# Side-chain replacements in an antibody Fv against thiol peroxidase

Target, thiol peroxidase: MTNVTFKGSPVTLRGAEVNEGDLAPDFSVLANDLSEVKMSDFEGKVRLISVVPSIDTGTCDKQTRRFNEEAAELDNVQILTISNDLPFAQKRWCAAAGIDNIQVVSDHRDLSFGESYGVVIDELRLLARSVFVIDSEGVVAYKQIVPEVSEHPDYEAALKHAKSLI

Starting Fv: VH: EVQLVESGGGLVQPGGSLRLSCAASGFTFSSYAMNWVRQAPGKGLEWVSWIYRTVSLKYYADSVKGRFTISRDNAKNSLSLQMNSLRDEDTAVYYCARGEKMGRQLVMDVWGQGTTVTVSS VL: DIQMTQSPSSVSASVGDRVTITCRASQGISNRLAWYQQKPGKAPKFLIYAASTLQSGVPSRFSGSGSGTDFTLTISSLQPEDFATYYCLQVESRPLTFGGGTKVEIK

The predicted pose of the binder on its target:
Amino acid sequence: MTNVTFKGSPVTLRGAEVNEGDLAPDFSVLANDLSEVKMSDFEGKVRLISVVPSIDTGTCDKQTRRFNEEAAELDNVQILTISNDLPFAQKRWCAAAGIDNIQVVSDHRDLSFGESYGVVIDELRLLARSVFVIDSEGVVAYKQIVPEVSEHPDYEAALKHAKSLI
Amino acid sequence: EVQLVESGGGLVQPGGSLRLSCAASGFTFSSYAMNWVRQAPGKGLEWVSWIYRTVSLKYYADSVKGRFTISRDNAKNSLSLQMNSLRDEDTAVYYCARGEKMGRQLVMDVWGQGTTVTVSS
Amino acid sequence: DIQMTQSPSSVSASVGDRVTITCRASQGISNRLAWYQQKPGKAPKFLIYAASTLQSGVPSRFSGSGSGTDFTLTISSLQPEDFATYYCLQVESRPLTFGGGTKVEIK
Repeated sequence: MTNVTFKGSPVTLRGAEVNEGDLAPDFSVLANDLSEVKMSDFEGKVRLISVVPSIDTGTCDKQTRRFNEEAAELDNVQILTISNDLPFAQKRWCAAAGIDNIQVVSDHRDLSFGESYGVVIDELRLLARSVFVIDSEGVVAYKQIVPEVSEHPDYEAALKHAKSLI
Repeated sequence: EVQLVESGGGLVQPGGSLRLSCAASGFTFSSYAMNWVRQAPGKGLEWVSWIYRTVSLKYYADSVKGRFTISRDNAKNSLSLQMNSLRDEDTAVYYCARGEKMGRQLVMDVWGQGTTVTVSS
Repeated sequence: DIQMTQSPSSVSASVGDRVTITCRASQGISNRLAWYQQKPGKAPKFLIYAASTLQSGVPSRFSGSGSGTDFTLTISSLQPEDFATYYCLQVESRPLTFGGGTKVEIK
């Protein structure tokens, strides 16, 4: 079990456990235009999934901007940012921040991603800060659930794994 | 023809070491996870170790953790198992097996013929 | 760890008999179960994945069923080449674990 805190206070994660070396679970989330985005849409690509509690926080902003910057140099890597923000809020944020190299998607309606990946913060109905790298065959190659939600993930480790798989 | 061929088995004293090899041919080795499975004389099958298609992820059965090291050389299509601090209970036929995705599951679909390790005074 | 309990440990049968082998998982594994056949001195042969789906080339007299914790391999009409030891394998989580095996012997 992963022990996670938010601003130092313990929180409870809900959902199925995902381990490195397992086949990644399916999910269905919403794009900015409310269309459905599924894991199967990216079959054959390396996937870097950046999970944030909300795009409205400074750490989420930096996390998303870092991966957007790196995406331009990563052929055949699909980068997703997933949060429980409404698709409309995500769209406004992407436009204001100049995010154009990654896809930002919402798990707000069904918690399909959060429940399947075990990263729902039960007390807040937000997603715990985490990063997953999934190889072209759908195997989880790297997983980090950040122990303190307000802290940064290990960007270099995540990108190193994604680059080694292309 | 997909083929896996183990080698390196033999007789060794308790506390000794051996290195097993598995040569792969007929498929893109670097695209597959690999397993070691052993079978003691007259006994059932026991999963020993697994390695991802890169060396970044490895898993071991508790009975061998800390003593055995799985590795691979994708340029040479070779899987290895370094076995240290061998015990009598490590006596078995050792098989390498390919991990394959079938029906949204990871299974061991192709096996080698096995190589025999005997740990005896 | 997930324990697999396989029964019977052995069965004596004649050609043409129906043979049923069971595996029980210590916790739910959905349909994440494979079956293997092993003849003396040979490596295991892959028969069934996802509890019930036959691998290409496996005779239709073999069938698998079950989900959750209870699983069955059935040989509907035993043939001379089917005398072997059969193993189930759970592939839900690591460590991967085999059942103890069922030896099918000529009566």

Residues are numbered sequentially along each chain, without an antibody numbering scheme. All structures and changes in binding were computed by a predictive model, and none was measured.

The site on the target combined loop residues, including Asn19 to Leu23, Glu43 and Glu137, with strand residues Asp135 and Val139 to Ala141 and a helix bearing Leu165. It thus mixed acidic side chains with nonpolar surface. The Fv met it with heavy-chain CDR-H2 and CDR-H3 and light-chain CDR-L3. Each trial was built on and compared with the best design so far, called the reference.

## Trial 1

The first replacement was glutamine in place of heavy-chain Trp50, a CDR-H2 residue that rested against target Gly21. The predicted effect on binding was strongly negative, and the starting design remained the reference.

The model could not place the variant with confidence. Glycine leaves its backbone open to a flat ring, and the smaller, polar glutamine probably could not cover that surface.

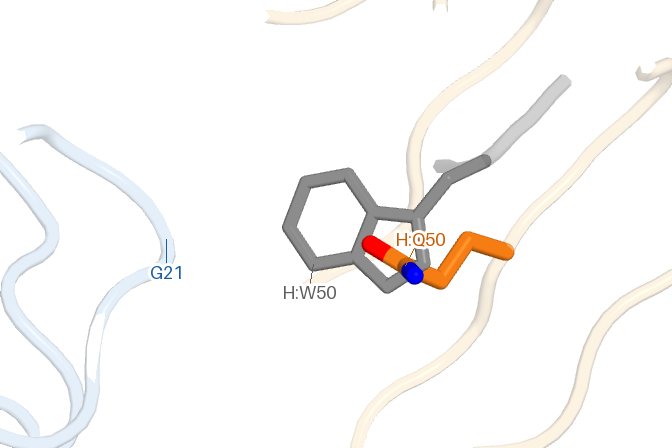
Glutamine (orange) in place of heavy-chain Trp50 (gray), with target Gly21 (blue). In every panel, a dashed line is a polar contact in that particular model; some don't hold up in repeat predictions, and the text doesn't count them.

## Trial 2

Proline went in place of heavy-chain Thr54, in CDR-H2, which only grazed target Leu165. Introduced into the binder, it gave a predicted affinity that was severely compromised, so threonine stayed.

No reliable binding geometry emerged. So marginal a contact hardly explains the loss, but proline restricts the backbone and lacks an amide hydrogen, so it may have distorted the loop.

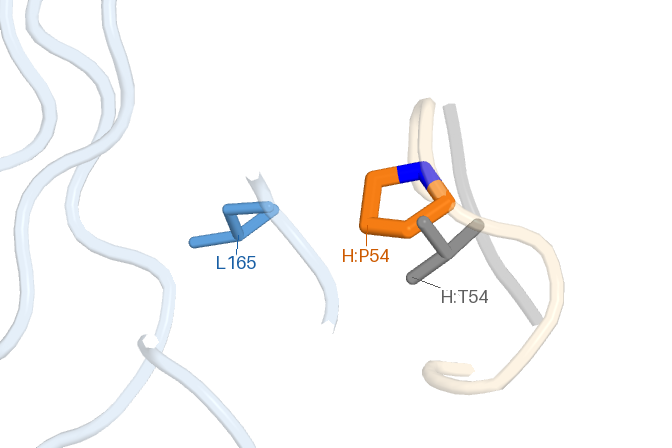
Proline in place of heavy-chain Thr54, with target Leu165.

## Trial 3

This trial combined glutamine in place of heavy-chain Trp50 with phenylalanine in place of heavy-chain Leu106, in CDR-H3. The old residues lay against target Gly21 and Leu23, respectively. The double replacement badly compromised modelled affinity for the target and was dropped.

The arrangement of the complex was uncertain. Since the glutamine had been very damaging alone, the phenylalanine's share could not be judged.

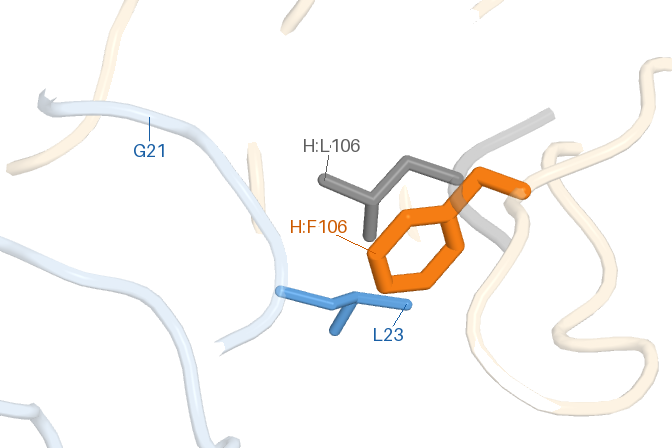
Phenylalanine in place of heavy-chain Leu106, with target Gly21 and Leu23.

## Trial 4

Methionine was tried in place of heavy-chain Trp50, the ring covering target Gly21. By the prediction, this was likely a major setback, and tryptophan was retained.

The model settled on no dependable placement. With both a polar and a nonpolar flexible substitute faring poorly, the position seemed to need the breadth and rigidity of the indole ring.

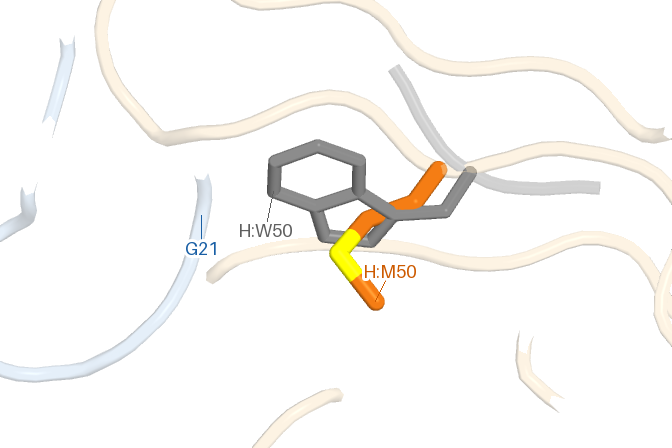
Methionine in place of heavy-chain Trp50, with target Gly21.

## Trial 5

Tyrosine went in place of heavy-chain Leu106, which made a nonpolar contact with target Leu23. Relative to the reference, it made the computed interaction far weaker and was not kept.

No trustworthy contacts could be read from the variant. A long, rigid ring with a polar tip may have fitted badly where two leucines had met.

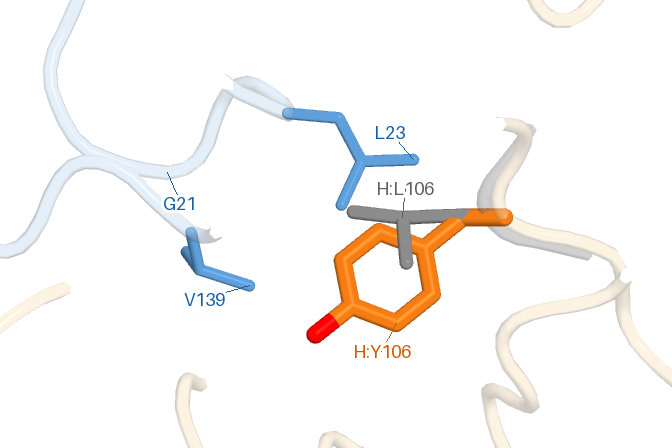
Tyrosine in place of heavy-chain Leu106, with target Gly21, Leu23 and Val139.

## Trial 6

Histidine in place of heavy-chain Arg53 (CDR-H2) was paired with asparagine in place of light-chain Arg94 (CDR-L3). The heavy-chain arginine lay against target Asp135 in a salt bridge. The light-chain one paired with target Asp22 and hydrogen-bonded to the backbone of target Gly21. The modelled effect on binding was sharply negative, and the reference stood.

The variant could not be positioned reliably. Losing two positive charges facing aspartates was a plausible cause, although the two contributions could not be separated.

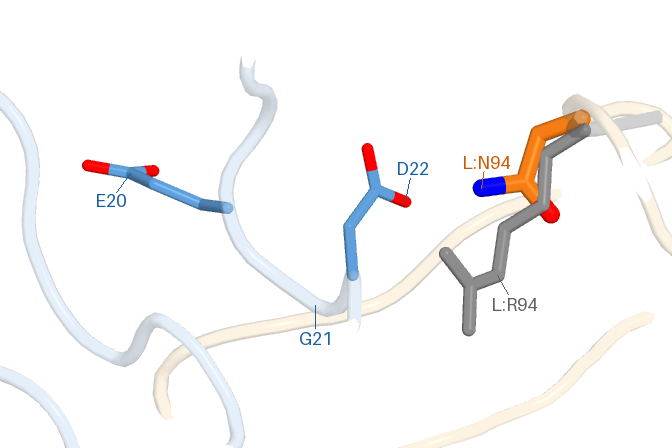
Asparagine in place of light-chain Arg94, overlaid on the reference pose, with target Glu20, Gly21 and Asp22.

## Trial 7

Phenylalanine went in place of heavy-chain Leu57 (CDR-H2), and tyrosine in place of heavy-chain Gln105 (CDR-H3). The leucine sat against target Glu20 and Ala141, while the glutamine just brushed target Leu23. Together the replacements gave a predicted affinity that was greatly reduced, and both were discarded.

How this variant would sit on the target was unclear. Either ring might have crowded the interface, but neither was tested alone.

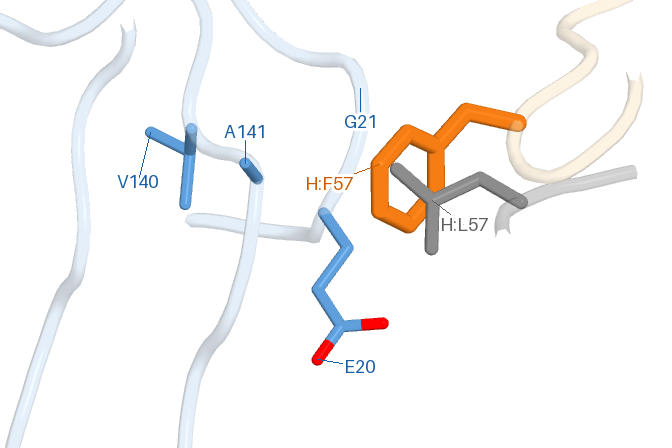
Phenylalanine in place of heavy-chain Leu57, with target Glu20, Gly21, Val140 and Ala141.

## Trial 8

Lysine was put in place of heavy-chain Tyr59, a CDR-H2 residue hydrogen-bonded to the backbone of target Glu20. The replacement heavily compromised predicted affinity for the target, so tyrosine remained.

The lysine only skimmed target Glu20, and the hydrogen bond was gone. A positive charge near a glutamate was apparently no substitute for a hydroxyl held in position by a rigid ring.

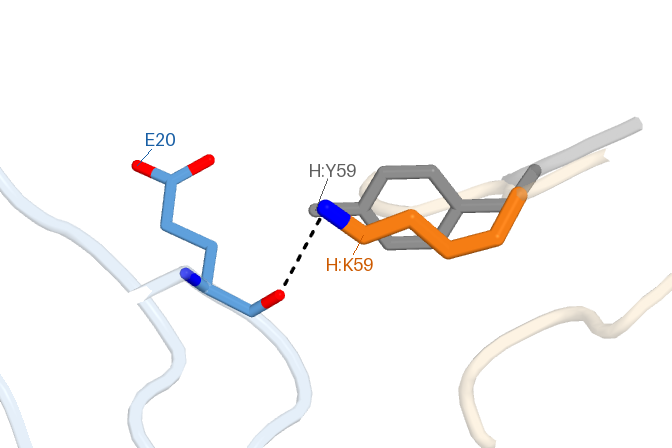
Lysine in place of heavy-chain Tyr59, with target Glu20.

## Trial 9

Leucine went in place of light-chain Arg94, the partner of target Asp22 and of the target Gly21 backbone. In the model this was likely a serious setback, and it was not carried forward.

No convincing complex was predicted. Leucine's side chain can form neither a salt bridge nor a hydrogen bond, which suggested that these polar contacts helped anchor the Fv.

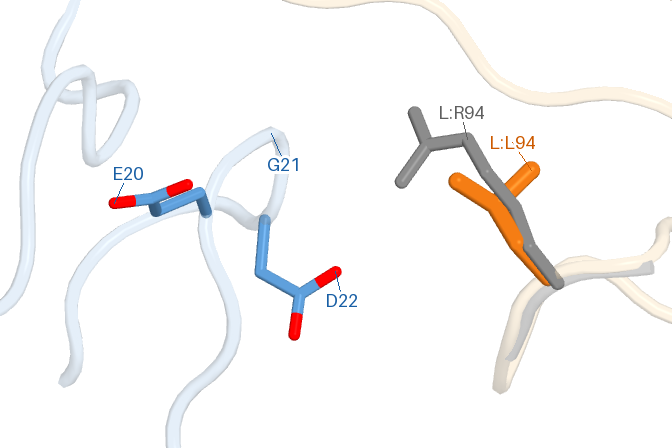
Leucine in place of light-chain Arg94, overlaid on the reference pose, with target Glu20, Gly21 and Asp22.

## Trial 10

Isoleucine was tried in place of heavy-chain Leu57, which nestled against target Glu20 and Ala141. Relative to the reference, it made the predicted interaction stronger, and this variant became the new reference.

Isoleucine touched the same residues, so the contacts alone did not explain the gain. Branching closer to the backbone may have improved the fit or steadied the local conformation.

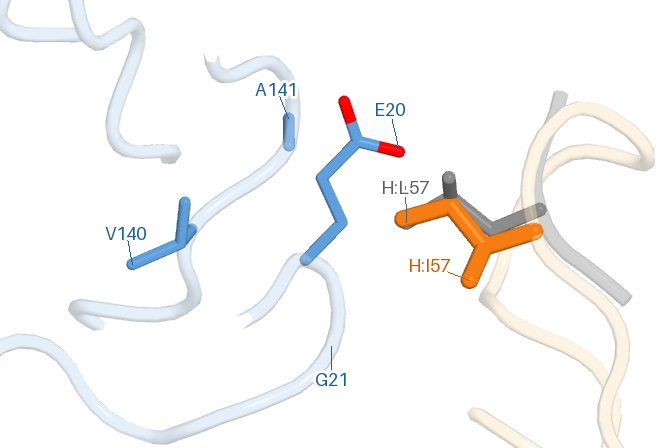
Isoleucine in place of heavy-chain Leu57, with target Glu20, Gly21, Val140 and Ala141.

## Trial 11

CDR-H2 received lysine in place of heavy-chain Arg53 and glycine in place of heavy-chain Val55. In the current reference, the arginine only lightly touched target Asp135, Ser136 and Leu165, and the valine had no consistent target contact. The computed effect on binding was positive, and both replacements joined the reference.

The lysine lay against target Asp135 and formed a salt bridge, while the glycine found no steady partner. The charge pair may have helped, or glycine may have eased the loop's turn, but the trial could not distinguish these.

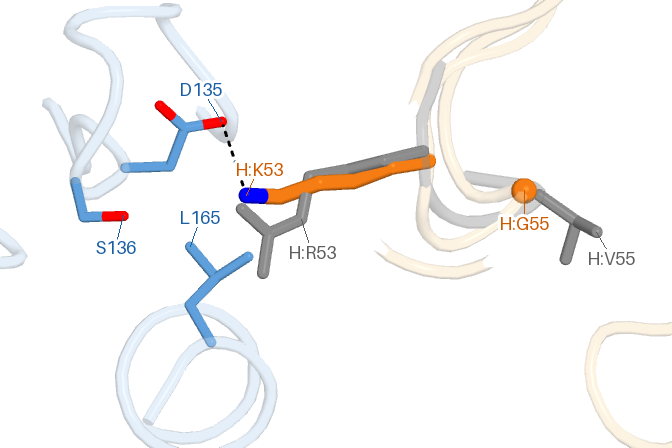
Lysine and glycine in place of heavy-chain Arg53 and Val55, with target Asp135, Ser136 and Leu165.

## Trial 12

Leucine went in place of heavy-chain Tyr52, and methionine in place of heavy-chain Ile57, both in CDR-H2. The tyrosine hydrogen-bonded to target Asp135 and pressed against target Val139, Ala141 and Leu165. The isoleucine met target Glu20 and Ala141. Introduced together, the replacements gave an expected affinity that was much poorer, and neither was kept.

The binding mode was left unresolved. Losing tyrosine's ring and hydroxyl was a plausible cause, though the more flexible methionine could also have contributed.

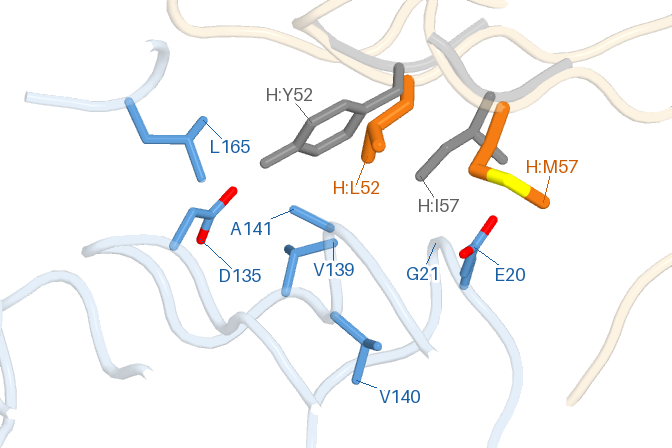
Leucine and methionine in place of heavy-chain Tyr52 and Ile57, overlaid on the reference pose, with target Glu20, Gly21, Asp135, Val139, Val140, Ala141 and Leu165.

## Trial 13

Glutamate was put in place of heavy-chain Lys101, in CDR-H3. The lysine lay along target Leu23 and Glu137, hydrogen-bonded to the latter's backbone and formed a salt bridge with target Glu43. The replacement left predicted affinity for the target about the same, and the reference kept its lysine.

Glutamate retained only the packing against target Leu23. Tolerance of a charge reversal suggested that the lysine's polar contacts added little overall, perhaps because water competed for them.

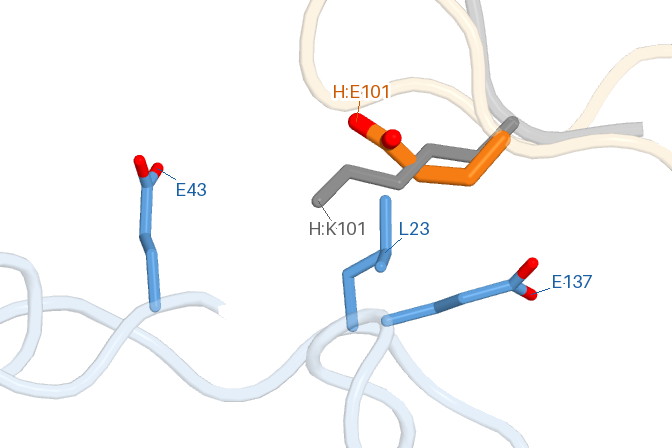
Glutamate in place of heavy-chain Lys101, with target Leu23, Glu43 and Glu137.

## Trial 14

Lysine in place of heavy-chain Trp50 was combined with alanine in place of heavy-chain Arg104, in CDR-H3. The tryptophan covered target Gly21. The arginine, salt-bridged to target Asp26 in the starting design, now merely brushed target Leu23 and Ala24. The pair was likely a large setback for modelled binding and was set aside.

The model offered no secure placement. The result matched the earlier losses of this tryptophan, although the alanine's effect was not isolated.

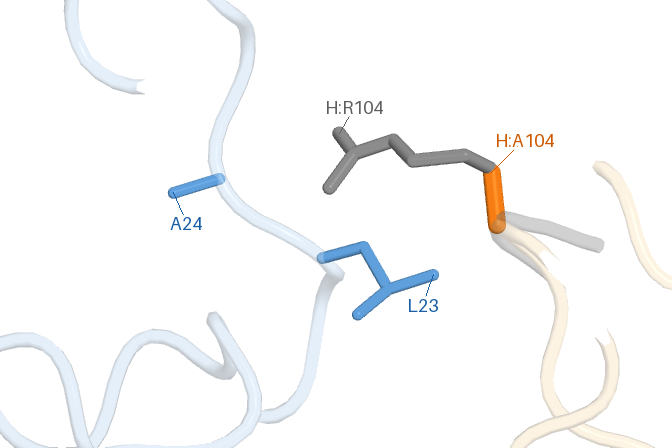
Alanine in place of heavy-chain Arg104, overlaid on the reference pose, with target Leu23 and Ala24.

## Trial 15

Lysine went in place of heavy-chain Tyr52, and asparagine in place of heavy-chain Lys101. The tyrosine contacted target Asp135, Val139, Ala141 and Leu165, while the old lysine reached target Leu23, Glu43 and Glu137. Relative to the reference, the pair made the predicted interaction much weaker and was rejected.

The new contacts could not be assigned with confidence. Because heavy-chain position 101 had tolerated glutamate, suspicion fell on the lost tyrosine, but asparagine was not tested separately.

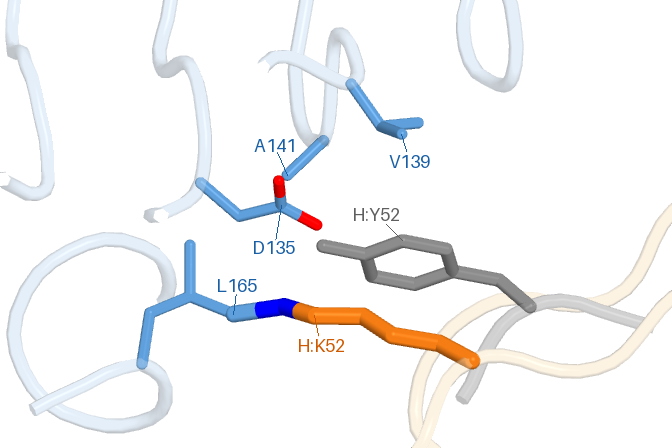
Lysine in place of heavy-chain Tyr52, with target Asp135, Val139, Ala141 and Leu165.

## Trial 16

Glutamine was tried in place of heavy-chain Arg104, which made only glancing contact with target Leu23 and Ala24. The replacement boosted predicted affinity for the target and entered the reference.

Glutamine itself scarcely reached target Leu23, so no new contact accounted for the gain. A shorter, neutral side chain may have been easier to accommodate than an arginine lacking a charged partner on the target.

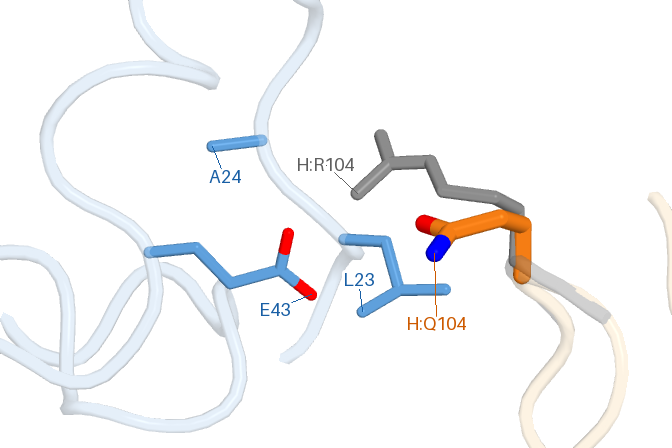
Glutamine in place of heavy-chain Arg104, with target Leu23, Ala24 and Glu43.

## The resulting design

The best design overall came from trial 16 and differed from the start by heavy-chain Lys53, Gly55, Ile57 and Gln104. Its predicted binding was far better than that of the start, and its interface was modelled with confidence.

Final Fv: VH: EVQLVESGGGLVQPGGSLRLSCAASGFTFSSYAMNWVRQAPGKGLEWVSWIYKTGSIKYYADSVKGRFTISRDNAKNSLSLQMNSLRDEDTAVYYCARGEKMGQQLVMDVWGQGTTVTVSS VL: DIQMTQSPSSVSASVGDRVTITCRASQGISNRLAWYQQKPGKAPKFLIYAASTLQSGVPSRFSGSGSGTDFTLTISSLQPEDFATYYCLQVESRPLTFGGGTKVEIK

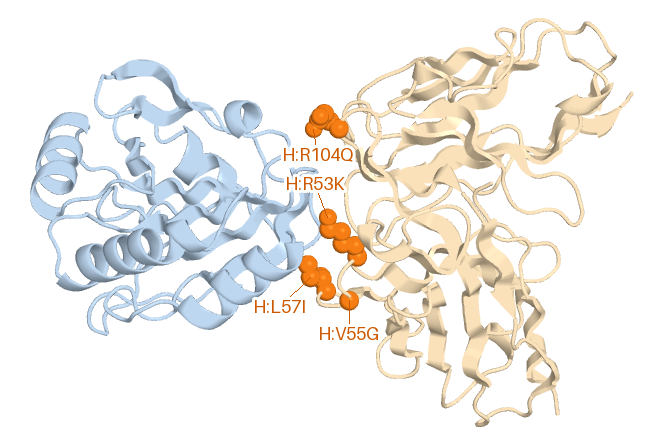
The whole final complex, with the target in pale blue, the binder in pale orange and the side chains that differ from the start as orange spheres.

## What this target wants from a binder

Along the target loop from Glu20 to Leu23, the predictions favored a broad ring, heavy-chain Trp50, over the glycine and a hydrogen bond from heavy-chain Tyr59 to the backbone. They also favored positively charged light-chain Arg94 beside target Asp22, and aliphatic heavy-chain Leu106 against target Leu23 and Val139.

Across the target's strands and helix, the preferred design used heavy-chain Tyr52 for both nonpolar packing and a hydrogen bond to target Asp135, with heavy-chain Lys53 pairing with the same aspartate. Evidence for these two, and for heavy-chain Gly55, came only from paired replacements. Single replacements supported branched isoleucine at heavy-chain position 57 and neutral glutamine at heavy-chain position 104, while heavy-chain position 101 accepted either charge.

The predictions argued against exchanging the interface aromatics for flexible side chains, making light-chain position 94 nonpolar, or placing proline at heavy-chain position 54 or tyrosine at heavy-chain position 106. Although the site was acidic, they favored positive charge only at particular positions, and elsewhere side-chain shape appeared to matter more.